# Reshaping a minibinder for FAS-associated factor 2-like

The target is FAS-associated factor 2-like, a protein from Cypriniformes, the carps and their relatives. The sequence used here may be a single domain of it.

Target sequence: MEDTADSTVVLQQWRSLRQEQDKEFEQSLMADREKEMRHQYLEAQEKSRLQVIEDRRKRIANHEEPIDGVPIKFKFPNGMEKIRKFILSETIQILFDFVGQDDLSSEVFYVQDATSSTPLENNLSGTLNDYNIQGHSTLYVVWVSPMDENEASIQVNSGEFNFTSFLFQPVACIITT

The site spans a helix, a patch of strands with neighboring loops, and a phenylalanine-rich helical segment near the C-terminus. The binder is a 63-residue minibinder with two helices.

Starting binder sequence: NALKALVKSMYKIIKKQYKQNLRAAGGSKKVVKLTKKVFKMNVKRLAKFAKKMAKKLKKKKKQ

Modelled complex:
């Protein structure tokens, strides 16, 4: 009687301990899987970006700068300026490939004339003429995606009611149907 | 918490790029307007990413 009751209690204690260890192990596996998914996502984005830049470089290498073209100046976010001549009847893709061969370029970017209200996204088709690009223009380059792969970022902005604070709430609090 | 740390890191990168784009725009009002639009768009994309990943984590917990 006493041994039977003690054996039942011990077995129930072992089941409870094992269930807790299984739960802790499963939580550790979920954390590892989340880290791996995050790593794979960032690697895929960087690989895609580098491939796009390489493709741009290959395309622009096949298009010599025209001697009789009109010069266009580009101002890059890092403060560098570059000038290239273009024939205004050629495809605007050549302009985007010239700009987008930069190591810091993003898959999506804009070029913007300071006097125009219409920014040009790098997925446009047509000719430079179609978008009223004129010779001797200055075009500002604006990258869309952050591509600093080696940037360590630990500090969080301290704003209490900013958008970032909202994003960092616990998963259960963030997910509502 | 790994998701929270990733989103914080991505936001910091977005903010750094915004500051660089804004500095390079100089005094051009049109370029400043575009730069602000790009920043808002990137923050919105980050919010969508965070929501999507949080949803995936909740589904796996329930299963």
């Amino acid at each position: 009687m006493e041994d039977t009751a003690d054996s039942t209690v011990v077995l129930q204690q072992w089941r409870s301990l094992r269930q807790e260890q299984d739960k802790e192990f499963e939580q550790s596996l979920m954390a590892d899987r989340e880290k791996e998914m995050r790593h794979q996502y960032l690697e895929a984005q960087e690989k895609s970006r580098l491939q796009v830049i390489e493709d741009r470089r290959k395309r622009i290498a096949n298009h010599e700068e025209p001697i009789d073209g009109v010069p266009i100046k580009f101002k890059f976010p890092n403060g560098m300026e570059k000038i290239r001549k273009f024939i205004l009847s050629e495809t605007i893709q050549i302009l985007f490939d010239f700009v987008g061969q930069d190591d810091l370029s993003s898959e999506v970017f804009y070029v913007q004339d300071a006097t125009s209200s219409t920014p040009l996204e790098n997925n446009l088709s047509g000719t430079l003429n179609d978008y009223n690009i004129q010779g001797h223009s200055t075009l500002y380059v604006v990258w869309v995606s952050p591509m600093d792969e080696n940037e360590a970022s630990i500090q969080v902005n301290s704003g209490e009611f900013n958008f970032t604070s909202f994003l960092f709430q616990p998963v259960a609090c963030i997910i509502t149907t | 918490n790994a998701l929270k740390a990733l989103v914080k890191s991505m936001y910091k990168i977005i903010k750094k790029q915004y500051k660089q784009n804004l500095r390079a725009a100089g005094g051009s009002k049109k370029v400043v307007k575009l730069t602000k639009k790009v920043f808002k768009m990137n923050v919105k994309r980050l919010a969508k990413f965070a929501k999507k990943m949080a949803k995936k984590l909740k589904k796996k917990k329930k299963q």

All structures and binding outcomes below are computed predictions, and none comes from an experiment. Each design adds mutations to the parent, the best design so far, and is compared with it. Mutations are always in the binder, and target residues are identified as such.

## Both ends of helix 1

Design 1 changes Gln20 to Asn and Ala47 to Gly. Gln20 only grazes target Pro77, and Ala47 has no lasting contact. Predicted binding is essentially unchanged, so the starting design remains the parent. The binder shifts, but Asn20 and Gly47 stay peripheral, which probably explains the indifference.

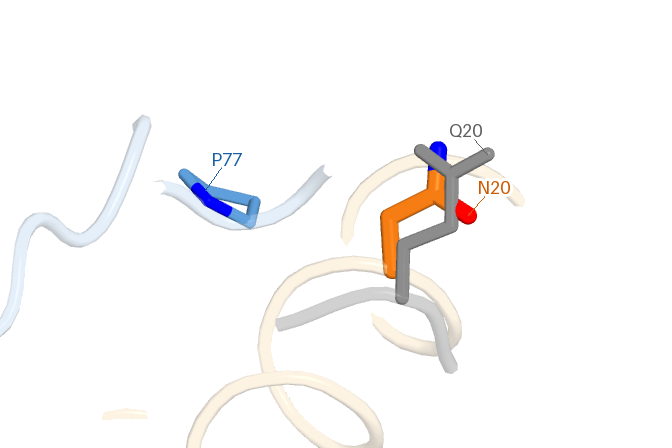
Gln20 to Asn near target Pro77, with the old side chain in gray, the new one in orange and the target in blue. In every panel, a dashed line is a polar contact in that particular model; some don't hold up in repeat predictions, and the text doesn't count them.

Design 2 changes Ala2 to Leu and Gln17 to Thr. Ala2 just reaches target Glu34, while Gln17 lies against target Trp143. The result is a large predicted gain, and this design becomes the parent. In a shifted pose, Leu2 nestles among target Glu34, Met37, Arg38 and Leu167, Thr17 stays on target Trp143, and binder Leu57 and Lys60 reach target Phe168. Leucine plausibly buries surface that alanine cannot, though neither mutation is tested alone.

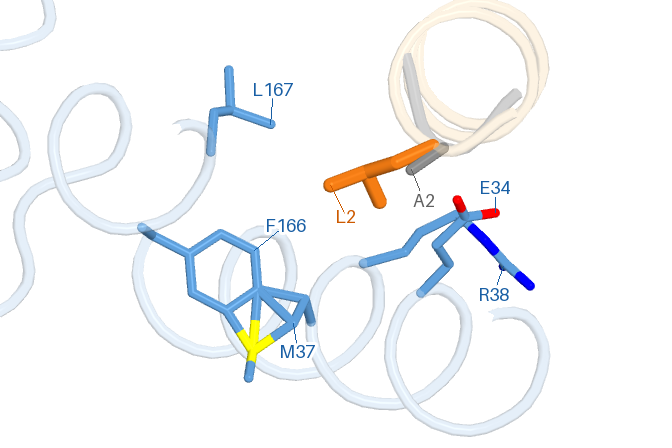
Ala2 to Leu, with target Glu34, Met37, Arg38, Phe166 and Leu167.

## The strand patch and the target's C-terminal region

Design 3 combines Asn21 to Asp, Ala24 to Asp, Lys48 to Gln and Met53 to Ile. Asn21 rests on target Val142 and Trp143, hydrogen bonding to the latter's backbone. Ala24 contacts target Pro77, Met53 meets target Glu151 and Phe163, and Lys48 has no regular partner. Predicted binding is greatly reduced, and no reliable bound arrangement emerges. Aspartate lacks asparagine's hydrogen-bond donor, and both new charges may be costly to bury.

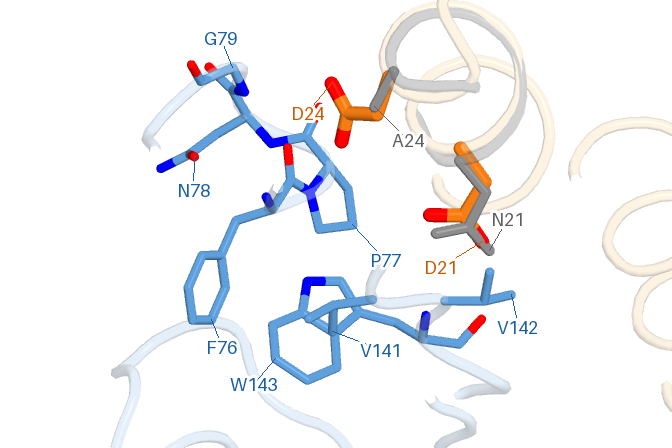
Asn21 to Asp and Ala24 to Asp, near target Pro77, Val142 and Trp143.

Design 4 makes Leu6 to Tyr, Ile14 to Val, Leu34 to Glu and Phe49 to Ser. Leu6 touches target Tyr41, Leu42 and Phe163, and Leu34 sits among target Tyr110, Gln112, Pro119 and Val142. Ile14 and Phe49 meet target Met147 and Glu149, respectively. The set is predicted to destabilize the complex severely, leaving the binder's position uncertain. A charge in Leu34's largely nonpolar seat is one likely cause.

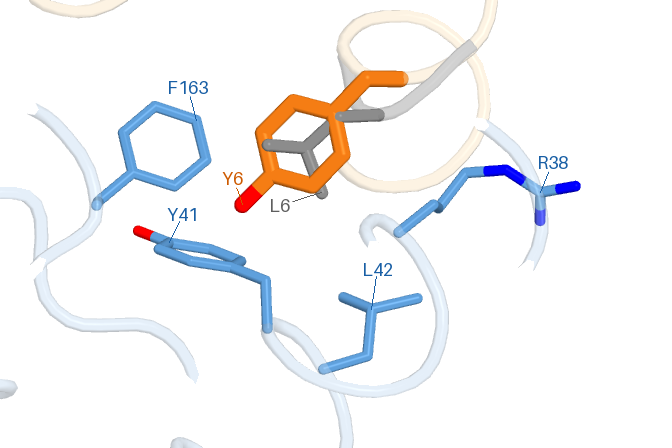
Leu6 to Tyr, with target Arg38, Tyr41, Leu42 and Phe163.

Design 5 pairs Asn21 to Arg with Met53 to Gln, replacing the backbone partner of target Trp143 and a contact with target Glu151 and Phe163. A large predicted loss follows, with no dependable pose. Arginine may be too long to reproduce asparagine's close approach.

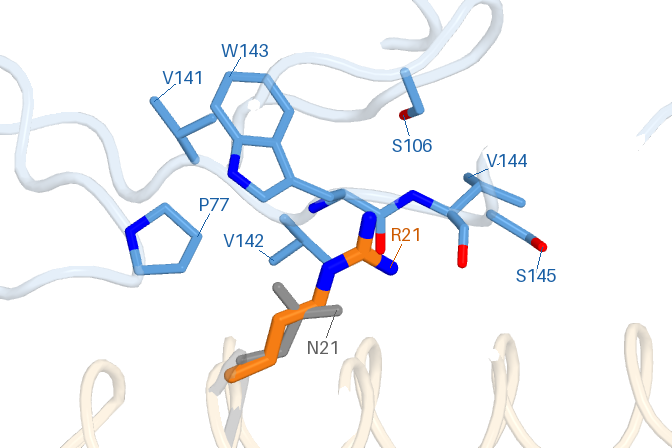
Asn21 to Arg, beside target Pro77 and Val141 through Ser145.

Design 6 changes Asn21 to Tyr and Lys30 to Gln. Asn21 bonds to target Trp143, while Lys30 runs along target Thr115 through Ser117, bonding to the threonine's backbone. The pair is expected to reduce affinity sharply, and the binder cannot be placed reliably. It may have lost both backbone anchors at once.

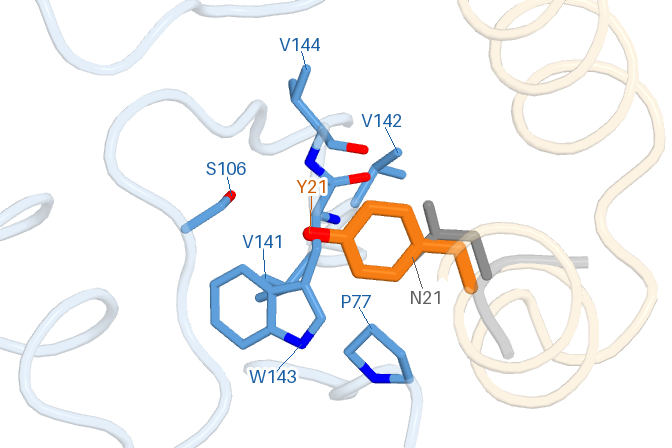
Asn21 to Tyr, beside target Pro77, Val142 and Trp143.

Design 7 carries Asn21 to Lys, Leu34 to Asp, Arg45 to Asn and Phe49 to Arg. The first two original residues grip the target's strands. The others contact target Glu149, Arg45 through a salt bridge. Predicted binding falls steeply, without a trustworthy pose. New charges against the strands are a reasonable suspect, but the four effects cannot be separated.

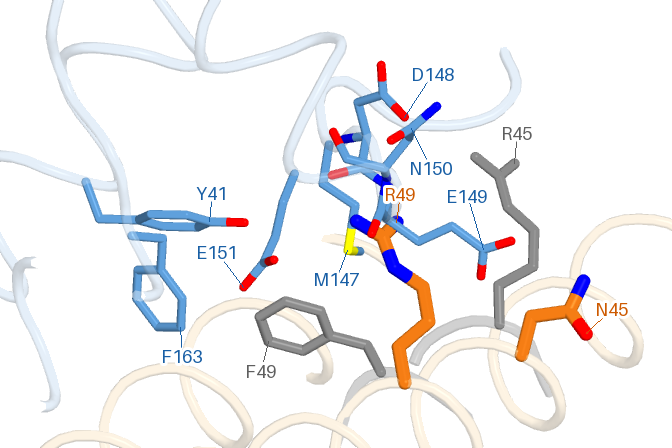
Phe49 to Arg and Arg45 to Asn, near target Met147 through Glu151.

Design 8 changes Arg45 to Gln and Met53 to Phe. Arg45 pairs with target Glu149, and Met53 leans on target Glu151 and Phe163. Predicted binding is about the same, and the parent is kept. Gln45 touches target Met147, Phe53 finds no stable partner, and binder Phe49 picks up target Tyr41. The salt bridge and the methionine's contacts therefore seem replaceable.

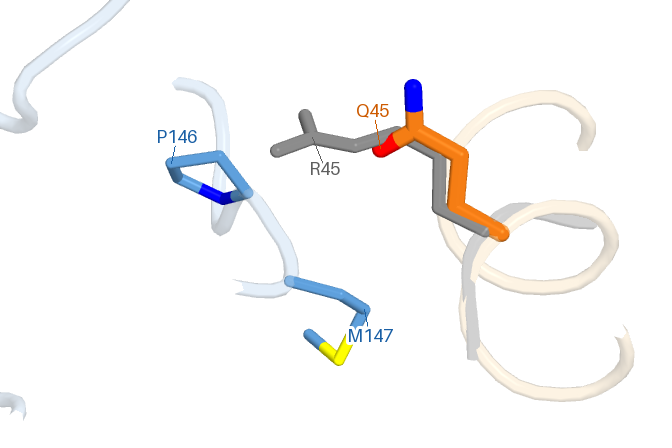
Arg45 to Gln, with target Pro146 and Met147.

Design 9 brings together Thr17 to Ala, Gln20 to Ala, Met53 to Gln and Lys60 to Ala. Thr17, Met53 and Lys60 cover the target aromatics Trp143, Phe163 and Phe168, respectively, while Gln20 skims target Pro77. The predicted loss is large, and the binding mode is unresolved. Shorter or more polar side chains may leave too much aromatic surface uncovered.

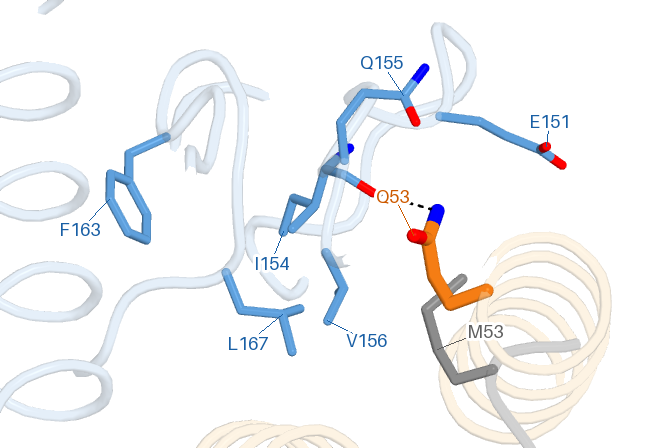
Met53 to Gln, near target Glu151, Ile154, Phe163 and Leu167.

## The target helix and the nonpolar contacts

Design 10 changes Leu6 to Tyr and Lys56 to Trp. Leu6 fits against target Tyr41, Leu42 and Phe163, while Lys56 forms a salt bridge with target Glu151 and touches target Phe168. These mutations are predicted to destabilize the complex strongly. Tyr6 keeps only target Tyr41, binder Met10 loses that same ring, and Trp56 holds no contact. The bulkier side chains apparently fit less well.

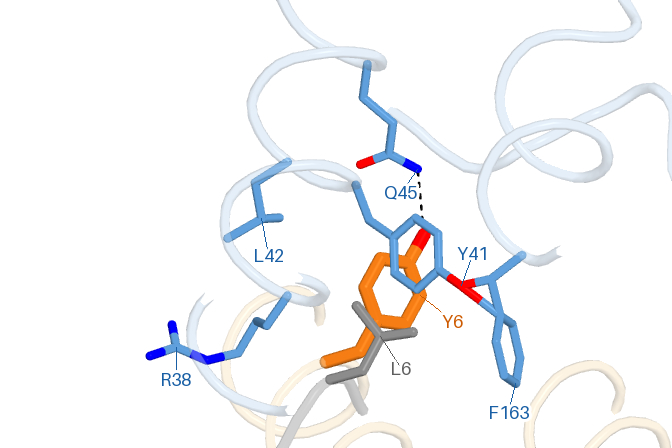
Leu6 to Tyr, with target Tyr41, Leu42, Gln45 and Phe163.

In design 11, Val38 to Phe accompanies Arg45 to Lys. Val38 sits against target Tyr110 and Val144, and Arg45 pairs with target Glu149. Predicted binding is much reduced, with no credible pose. Since lysine keeps the charge and design 8 tolerates glutamine at that position, crowding by Phe38 is the likelier cause.

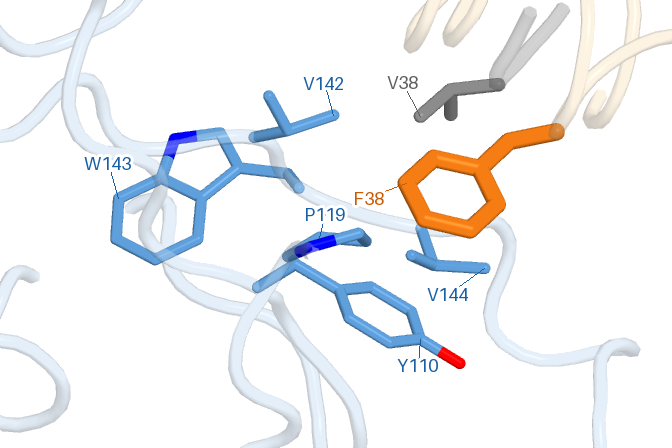
Val38 to Phe, with target Tyr110, Pro119, Val142 and Val144.

Design 12 makes Leu2 to Lys and Leu6 to Phe. Both leucines link the target helix to the C-terminal segment, at target Leu167 and Phe163, respectively. The outcome is a large predicted loss. The binder moves, Lys2 merely brushes target Arg38, and Phe6 meets target Arg38, Tyr41 and Leu42 but not Phe163. Breaking these nonpolar links probably contributes.

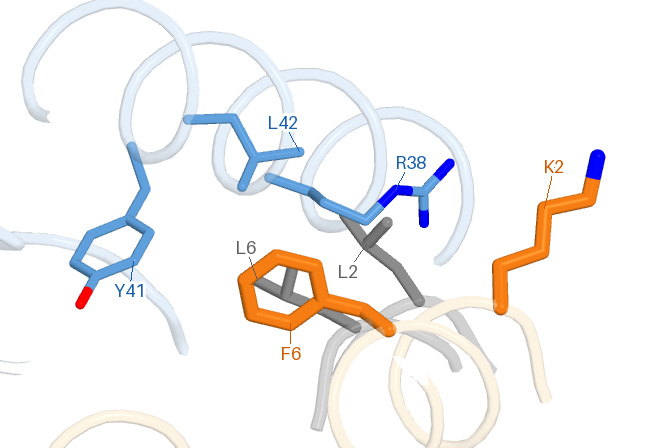
Leu2 to Lys and Leu6 to Phe, with target Arg38, Tyr41 and Leu42.

Design 13 combines Ser9 to Leu, Ile13 to Gln, Gln20 to Ala and Ser28 to Asn. The old contacts are all faint: Ser9 with target Arg38 and Leu42, and the others with target Pro146, Pro77 and Ala114, respectively. Predicted binding is improved, making this the new parent. Leu9 lies across target Arg38, Tyr41 and Leu42, while Gln13 hydrogen bonds to target Tyr41 and Gln45. Asn28 settles on target Ala114, and Ala20 stays marginal. Fuller coverage of the target helix seems to outweigh the loss of binder Lys56's salt bridge.

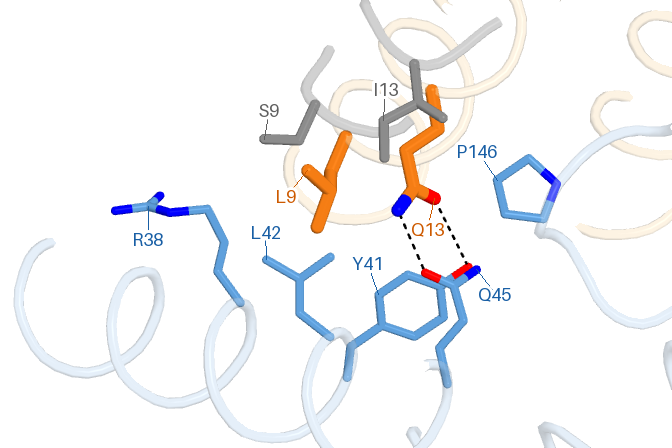
Ile13 to Gln and Ser9 to Leu, with target Arg38, Tyr41, Leu42 and Gln45.

## Helix 2 around target Tyr110

Design 14 carries Ala20 to Arg, Leu34 to Tyr, Asn42 to His and Met53 to Arg. Ala20 grazes target Pro77, Leu34 occupies the strand patch, Asn42 touches target Ser145, and Met53 meets target Phe163. The combination is expected to reduce affinity greatly, and no convincing pose results. Tyrosine may overfill the leucine's seat, although the other mutations could share the blame.

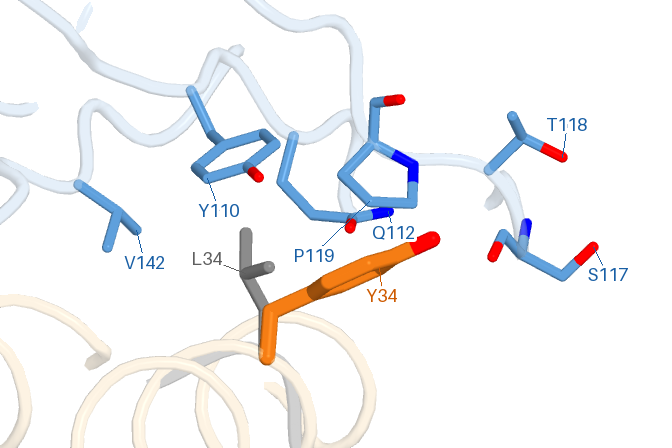
Leu34 to Tyr, with target Tyr110, Gln112, Pro119 and Val142.

Design 15 changes Met41 to Arg and Lys48 to Arg. The originals scarcely reach target Val144 and Glu151, respectively. Predicted binding is reduced. Arg41 nevertheless gains a hydrogen bond to target Tyr110 and a salt bridge with target Asp148, while Arg48 has no steady partner and binder Asn42 leaves target Ser145. The contacts do not readily explain the loss.

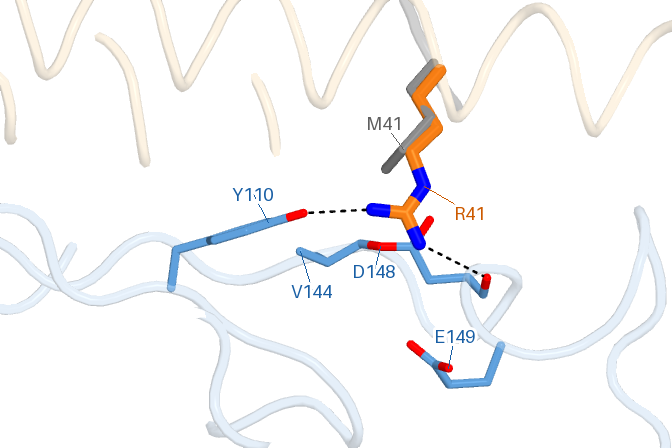
Met41 to Arg, with target Tyr110, Val144, Asp148 and Glu149.

Design 16 makes Ile14 to Leu, Ala20 to Glu, Leu34 to Ile and Phe49 to Met. Ile14 and Ala20 lightly touch target Ser145 and Pro77, Leu34 fills the strand patch, and Phe49 contacts target Glu151. A large predicted loss results. Leu14 reaches target Met147, but Glu20 and Met49 are disengaged, and Ile34 retains only target Gln112. Isoleucine branches closer to the backbone than leucine, so shape may matter here as much as hydrophobicity.

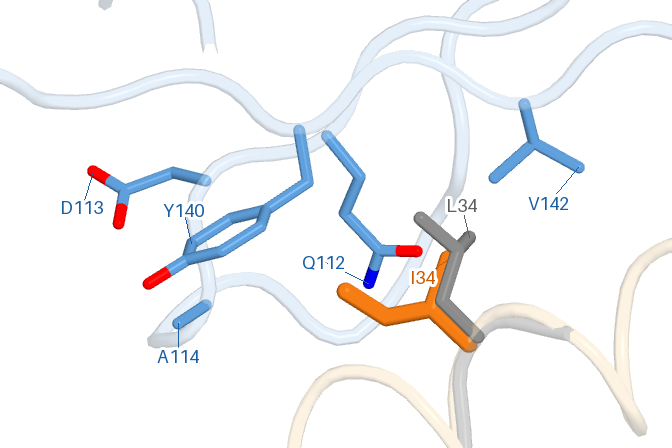
Leu34 to Ile, with target Gln112, Ala114, Tyr140 and Val142.

## The end of helix 1 near target Pro77

Design 17 combines Leu3 to Met, Leu9 to Val, Ala25 to Tyr and Phe49 to Tyr. Leu3 contacts target Phe163, Leu9 lies on the target helix, Ala25 skims target Tyr140, and Phe49 meets target Glu151. Together the mutations are predicted to destabilize the complex greatly. Tyr25 lodges against target Pro77 and Tyr140 and bonds to the backbone of target Lys75, Phe76 and Val141. Met3 moves to target Leu167, Val9 keeps the same neighbors, and Tyr49 disengages. The pose shifts, separating binder Asn21 from target Val142 and breaking binder Lys30's bond to target Thr115. Accommodating Tyr25 may cost these existing contacts.

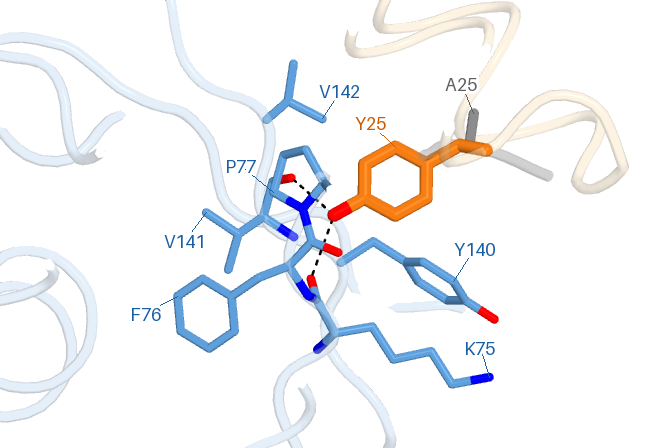
Ala25 to Tyr, with target Lys75, Phe76, Pro77, Tyr140 and Val141.

Design 18 changes Ala24 to Gly and Lys61 to Gln. Ala24 rests on target Pro77, and Lys61 has no lasting contact. The pair is predicted to stabilize the complex and is carried forward. Gly24 only brushes target Phe76, Pro77 and Tyr140, Gln61 remains free, and binder Arg45 gains target Met147. Removing a methyl group might ease a close fit, but the contacts offer no clear explanation.

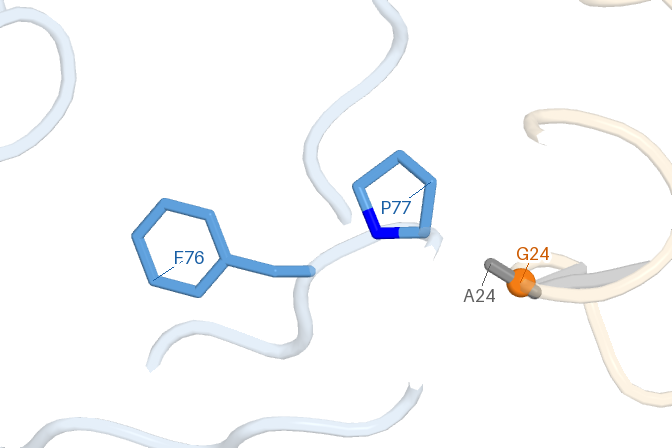
Ala24 to Gly, with target Phe76 and Pro77.

## The whole interface

Design 18 is the best overall, with a confidently modelled interface and a large predicted gain over the start. It carries Ala2 to Leu, Ser9 to Leu, Ile13 to Gln, Gln17 to Thr, Gln20 to Ala, Ala24 to Gly, Ser28 to Asn and Lys61 to Gln.

Final binder sequence: NLLKALVKLMYKQIKKTYKANLRGAGGNKKVVKLTKKVFKMNVKRLAKFAKKMAKKLKKKQKQ

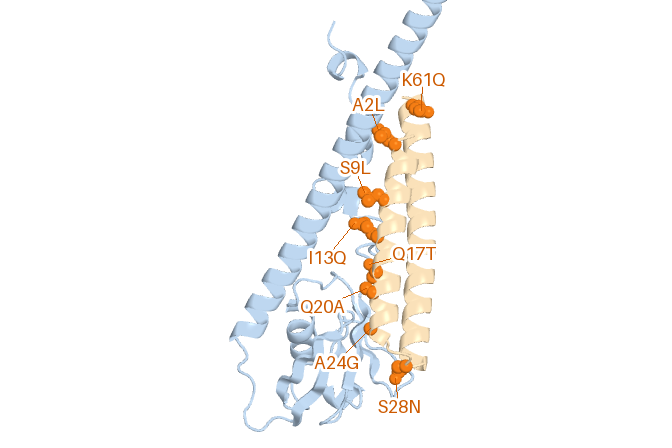
The final complex, with the target in pale blue, the binder in pale orange and side chains that differ from the start as orange spheres.

Because mutations always come in groups, preferences at single positions are inferences. Along the target helix, the predictions favor leucines at binder positions 2, 6 and 9, with Gln13 hydrogen bonding to target Tyr41 and Gln45. At the strands and their loops, they favor a close fit: binder Thr17 on target Trp143, binder Asn21 and Lys30 bonding to the target backbone, and the binder's aliphatic Leu34 and Val38 beside target Tyr110. Small residues suit binder positions 24 and 25. Binder Leu3, Met53, Leu57 and Lys60 cover the target's C-terminal phenylalanines, while individual salt bridges to its acidic loop appear dispensable.

The predictions argue against replacing binder Asn21, placing charge at positions 2 or 34, or introducing aromatic rings at 6, 25, 34 or 38. Above all, they favor side chains that strengthen faint contacts along the target helix while leaving the fit on the strands undisturbed.